Researcher: The target is an EthD domain-containing protein from leotiomyceta: MASTTSPNTSQATVLYPNTDASTFDLEYYLKTHMPLVDEHWGPKGLKGWTITKYVTADGNEPKFSIAAVLTWESDAHALDALKSEAAKIVLGDIPKFSNVEPVVMLGSVIAAKGSMS

The starting nanobody, numbered sequentially rather than by an antibody scheme, is: QVQLVESGGGLVQAGGSLRLSCAASERTSSIKSMGWFRQAPGKEREFVAAILLIVNLADYADSVKGRFTISRDNNKNTISLQMNSLKPEDTAVYYCAASNEWSLITSEDEADHWGQGTQVTVSS

Backbone model:
């Protein structure tokens, strides 16, 4: 969306579990947390991100409520950002909007197609 | 209160292997990273390996890269250090460390909690 996703870029996929006891403050997340991410990880090779809010389908709650996919210039950039002091600030902010620990996965983009209508 | 308990130390011949474990006394979301340090007699305690628990991201001292592997066990409050190709220079007391911060523990002052240590002795 905000950046070109191409082979050899890296992605961090962050999934927030949806349980009977889970809470997620989407307004804080979008208005405060994601700008914090841009401020601290933008200089470290973060190329862009997407946020997905999963929907109730057929009366069934999704297993995850929110996903973030963060795209990094390379695997090295993503790893360096997660090892940096900036990670304390970004990851330390999670309790401000979520009472559950997310599932976090790192991966390399092996294929992409853009400019779909 | 978090207490860290190391196990798995012992005597091994050079070239051998050992697996250390460190268990936190309780499962708590306050622990964000864990690691291993070691101290040989007469030397300062030095960084060995660390892991950031949320993503299982690890880092290592140069002297152990390729020989040691840090990992998080299934129960999330236990980490292990697999030590292969051991050398007499690896002889030390190995300490588990934990931090409430979301960064790898690569120096002593970054640790909030310490274990009592387990002795590893590598004979020639």

Modeller: Every structure here is predicted, and every binding outcome is computed from those structures rather than measured.

Researcher: Binder V55 in CDR2 rests against target V104 and L106, and binder W102 in CDR3 against target L91. How does V55I+W102L affect complex formation?

Modeller: It is predicted to be disfavoured, so the starting design stays. Binder I55 trades target L106 for L82, binder L102 meets target K88 and L91, and binder I54 loses target V104. Either mutation may disturb the hydrophobic fit.

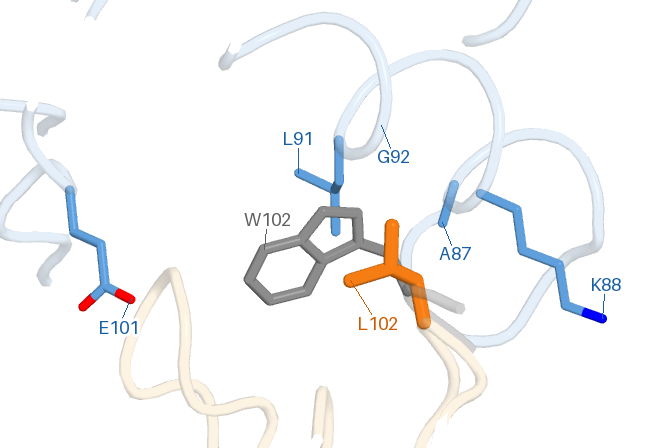
Binder W102L, with the old side chain gray, the new one orange, and target residues including K88 and L91 blue. Here and below, any dashes link polar atoms that lie close in one sampled model; only those that persist from model to model count as bonds in the text.

Researcher: Binder L57 lies against target L79, L82 and K83, and binder V55 against target V104 and L106. Is V55P+L57F a weaker or stronger partner?

Modeller: Much weaker, the prediction suggests. No reliable binding position emerges. Proline might distort CDR2, or phenylalanine might crowd the target helix.

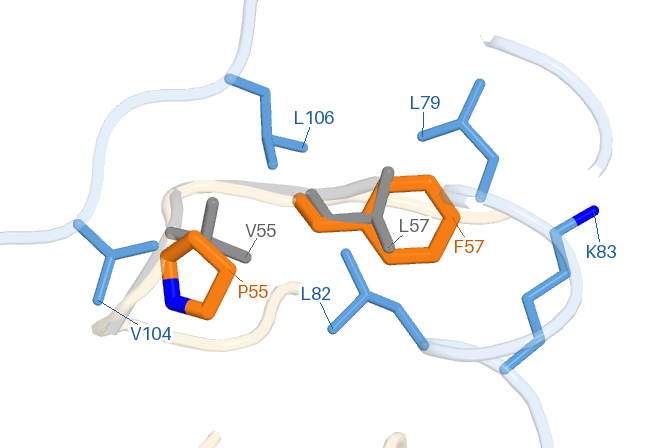
Binder V55P+L57F with target L79, L82, K83, V104 and L106.

Researcher: Binder N100 has no stable contact, while W102 touches target L91. What would you expect N100D+W102L to do to binding?

Modeller: Probably weaken it greatly. The modelled complex is too uncertain to assign contacts. Losing the large ring or adding negative charge could unsettle CDR3.

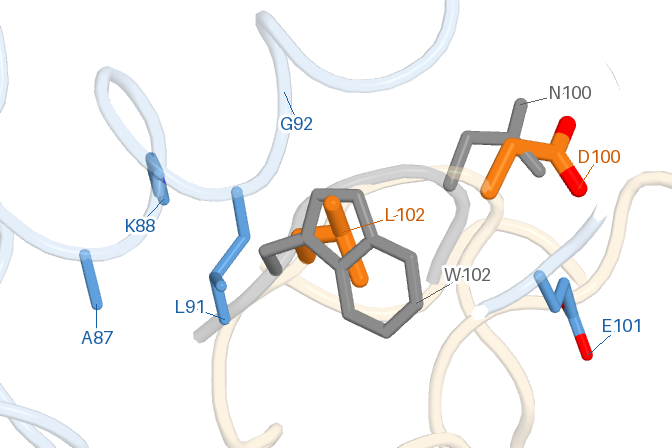
Binder N100D+W102L with target K88, L91 and E101.

Researcher: Binder L57 contacts target L79, L82 and K83, and binder A58 grazes that lysine. Say whether L57V+A58K raises binding.

Modeller: It doesn't; predicted binding is about flat, and the starting design stays. Binder V57 keeps those partners, K58 makes a backbone hydrogen bond to target K83, and binder W102 reaches target E101. A smaller hydrophobic residue seems tolerable at 57, though the mutations could offset each other.

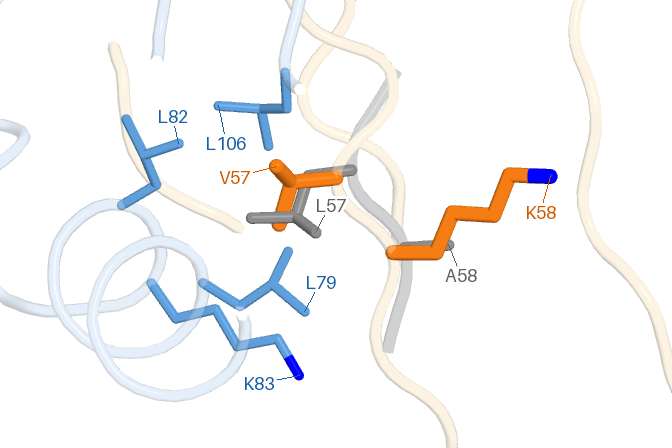
Binder L57V+A58K with target L79, L82 and K83.

Researcher: Binder S103 leans on target K88, and binder L57 on target L79, L82 and K83. Predict the effect of L57Q+S103T on complex formation.

Modeller: It is predicted to be strongly disfavoured, with no dependable arrangement of the two proteins. Polar glutamine may suit the target's leucines poorly, but threonine could also contribute.

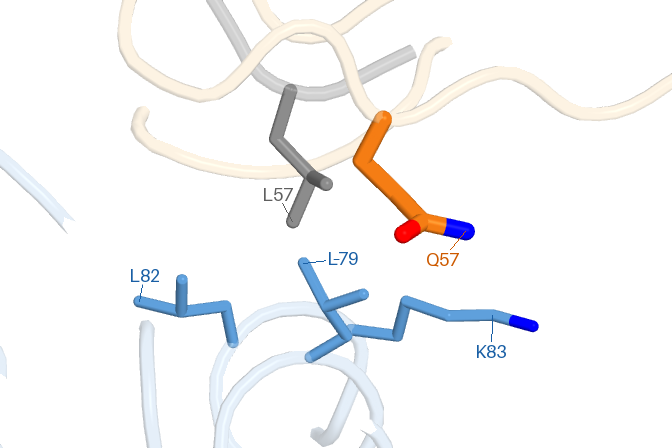
Binder L57Q with target L79, L82 and K83.

Researcher: The binder's own E101 touches target K88, while binder L53 and S107 make no lasting contact. Is L53F+E101Q+S107K a weaker or stronger partner?

Modeller: Stronger, it appears from the prediction, making it the best design so far. Binder K107 forms a salt bridge with target E85, and binder W102 gains target E101. Neither F53 nor Q101 on the binder makes steady contact. A more positive CDR3 plausibly suits these target glutamates, although no mutation is isolated.

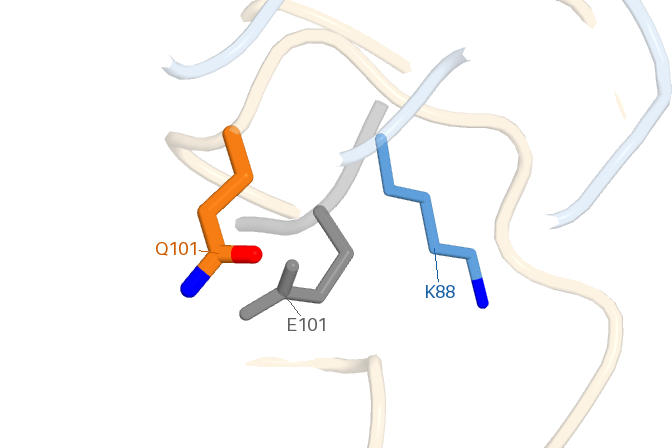
Binder E101Q with target K88.

Researcher: In that design, binder I54 sits against target P102 and V104, and binder L57 against target L82 and K83. What do you expect from I54M+L57Q?

Modeller: Much weaker predicted binding. Binder M54 touches target L91 and V104, binder Q57 touches only target L79, and binder D59 loses its salt bridge with target K83. Both mutants containing L57Q fare badly, suggesting that this position needs a nonpolar side chain.

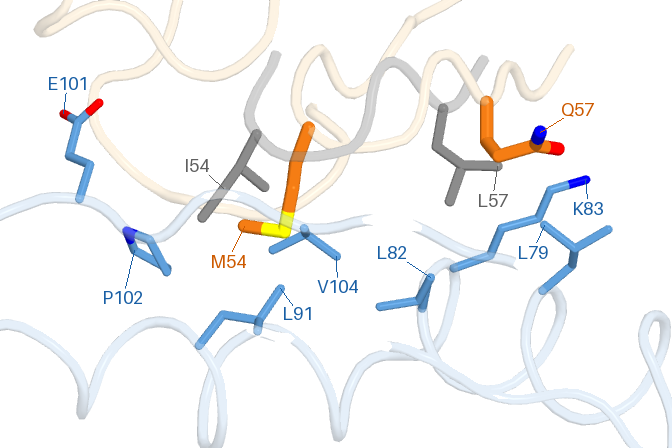
Binder I54M+L57Q with target L79, L82, K83, L91, P102 and V104.

Researcher: Binder A58 only brushes target K83, while binder W102 covers target L91, I94 and E101. Say whether A58T+W102Y raises binding.

Modeller: It does in the prediction, and both mutations carry forward. Binder Y102 loses target I94 but keeps L91 and E101, adding a hydrogen bond to that glutamate. Binder T58 remains marginal. Tyrosine's ring and hydroxyl may suit this mixed surface, though threonine could help indirectly.

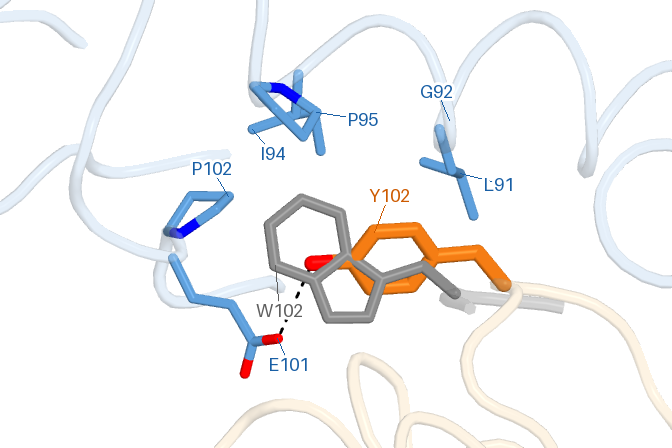
Binder W102Y with target L91, I94 and E101.

Researcher: Binder D59 forms a salt bridge with target K83, and binder Y102 engages target L91 and E101. Predict how D59E+Y102G affects complex formation.

Modeller: It is predicted to be heavily disfavoured. Binder E59 preserves the bridge, but G102 merely skims target A87, K88 and L91, and binder I54 loses target E101. Removing the ring and its hydrogen bond seems the likelier cause.

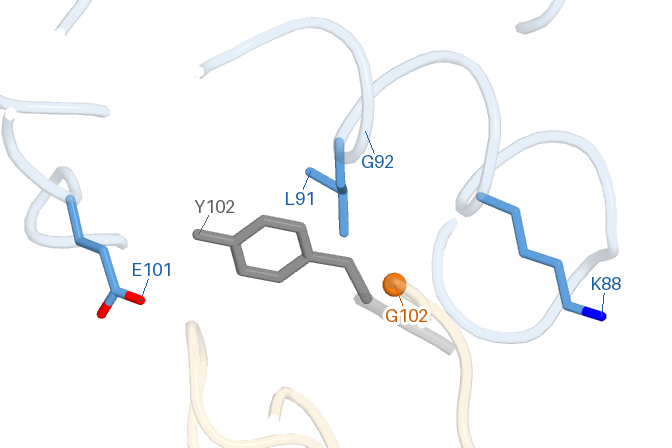
Binder Y102G with target K88, L91 and E101.

Researcher: Binder V55 meets target V104 and L106, and binder L57 meets target L82 and K83. Is V55I+L57E a weaker or stronger partner?

Modeller: Far weaker, as modelled. Binder I55 again swaps target L106 for L82. Binder E57 leaves target L82 and forms a salt bridge with K83, while binder D59 loses its own bridge and I54 loses target E101. The new acid may simply displace an existing charge pair while sacrificing hydrophobic contact.

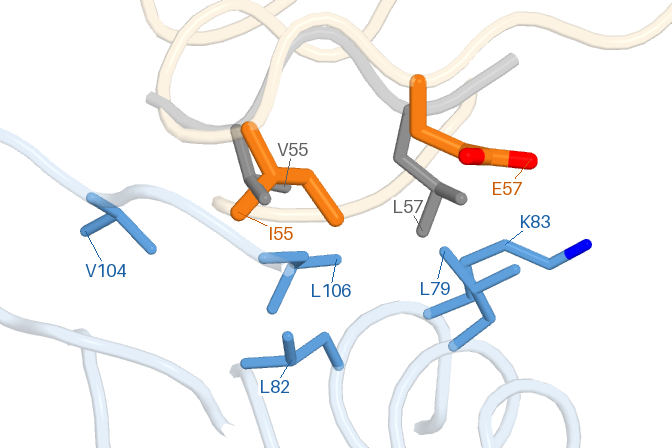
Binder V55I+L57E with target L82, K83, V104 and L106.

Researcher: Binder S99 has no consistent partner, and S103 rests on target K88. What would you expect S99F+S103G to do to binding?

Modeller: Probably strengthen it; the prediction makes this the best design so far. Binder F99 now lies against target K88, which binder G103 scarcely reaches. Binder L104 gains a backbone hydrogen bond to that lysine, binder Y102 reaches target I94, and binder K107 regains its bridge with target E85. The ring may cover lysine's hydrocarbon stem while glycine lets the loop settle.

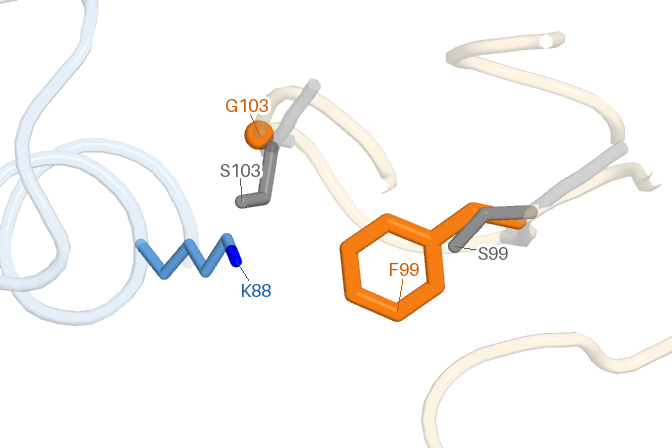
Binder S99F+S103G with target K88.

Researcher: With binder F99 against target K88 and binder G103 just grazing it, say whether F99L+G103N raises binding.

Modeller: It doesn't; it lowers predicted binding. Binder N103 touches target K88, but binder L99 has no stable contact. Target K88 loses its hydrogen bond with binder L104 and salt bridge with binder E110, and binder Y102 leaves target I94. This supports the ring and glycine pairing without separating their roles.

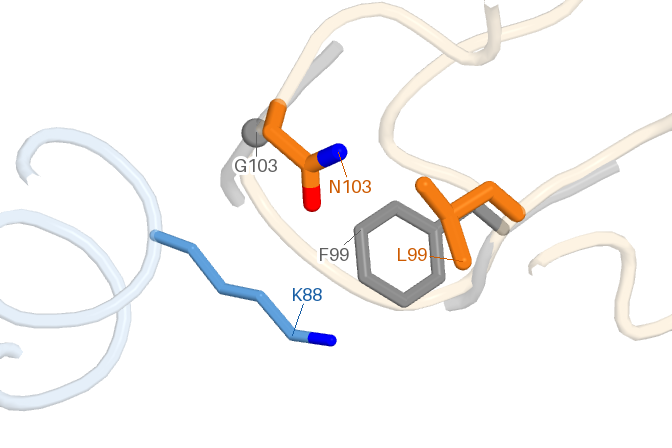
Binder F99L+G103N with target K88.

Researcher: Binder L52 brushes target L91, binder L57 contacts target L82 and K83, and binder K107 pairs with target E85. Predict the effect of L52V+L57V+K107R on complex formation.

Modeller: It is predicted to be disfavoured. Binder V57 keeps its partners, while V52 has no steady one. Binder R107 retains the bridge but approaches the similarly charged target K88. Binder D59 loses its bridge to target K83, and binder F99 leaves target K88. Repulsion or looser packing could be responsible.

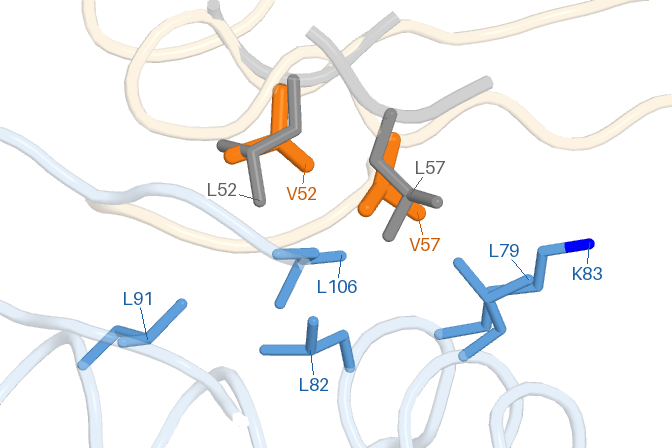
Binder L52V+L57V with target L82, K83 and L91.

Researcher: Binder L52 and T58 lightly touch target L91 and K83 respectively, and binder Y102 engages target L91, I94 and E101. Is L52I+T58S+Y102L a weaker or stronger partner?

Modeller: Much weaker, by prediction. Binder L102 keeps only target L91, binder I52 grazes target L82, and binder S58 has no lasting contact. Despite new contacts elsewhere, binder V55, F99 and L104 lose target L106, K88 and K83 respectively. Losing tyrosine's ring and hydrogen bond may let the interface shift.

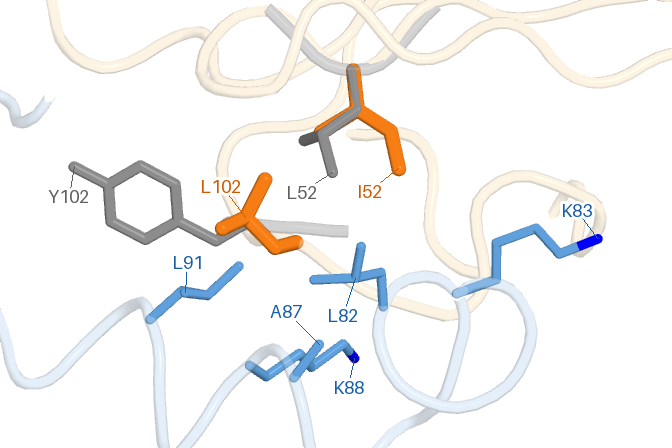
Binder L52I+Y102L, with the old binder overlaid on the new pose, beside target L82, K88 and L91.

Researcher: Binder D59 bridges to target K83. Binder L104 touches that lysine and makes a backbone hydrogen bond to target K88. What would you expect D59E+L104P to do to binding?

Modeller: I would expect it to weaken. Binder E59 keeps the bridge, but P104 moves to target S84 and E85 without the hydrogen bond. Binder I54, L57 and F99 lose target E101, L82 and K88 respectively, despite gains elsewhere. Proline, rigid and lacking a backbone NH, is the likelier cause.

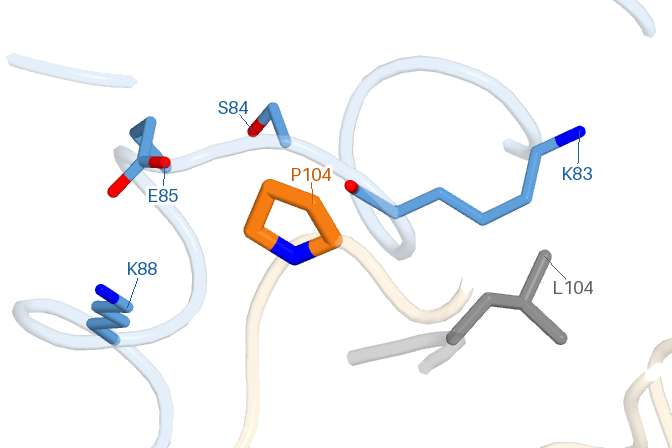
Binder L104P, with the old binder overlaid on the new pose, beside target K83, S84, E85 and K88.

Researcher: Which design is best overall?

Modeller: The one carrying L53F+A58T+S99F+E101Q+W102Y+S103G+S107K, predicted to bind far better than the start, with a confidently modelled interface: QVQLVESGGGLVQAGGSLRLSCAASERTSSIKSMGWFRQAPGKEREFVAAILFIVNLTDYADSVKGRFTISRDNNKNTISLQMNSLKPEDTAVYYCAAFNQYGLITKEDEADHWGQGTQVTVSS

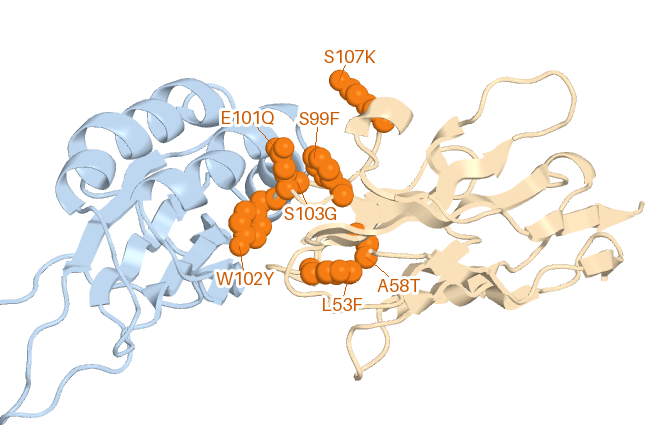
The final complex, with the target pale blue, the binder pale orange and side chains differing from the start as orange spheres.

Researcher: What does this target want from a binder?

Modeller: In CDR2, the predictions favour branched hydrophobic side chains: binder I54 and V55 around target V104, and binder L57 on target L82 and K83. An acid at binder 59 pairs with that lysine.

In CDR3, they favour tyrosine at 102, covering target L91 and I94 and hydrogen bonding to target E101, and lysine at binder 107, facing target E85. Target K88 is held by binder F99's ring, hydrogen bonds from binder L104 and T106, and a salt bridge from binder E110, with glycine at 103 perhaps making room. In CDR1, binder K32 adds a salt bridge to target E101.

They argue against polar or acidic residues at binder 57, nonaromatic residues at 102, proline at 55 or 104, and isoleucine at 55. Every mutant combines mutations, so these individual preferences remain inferences.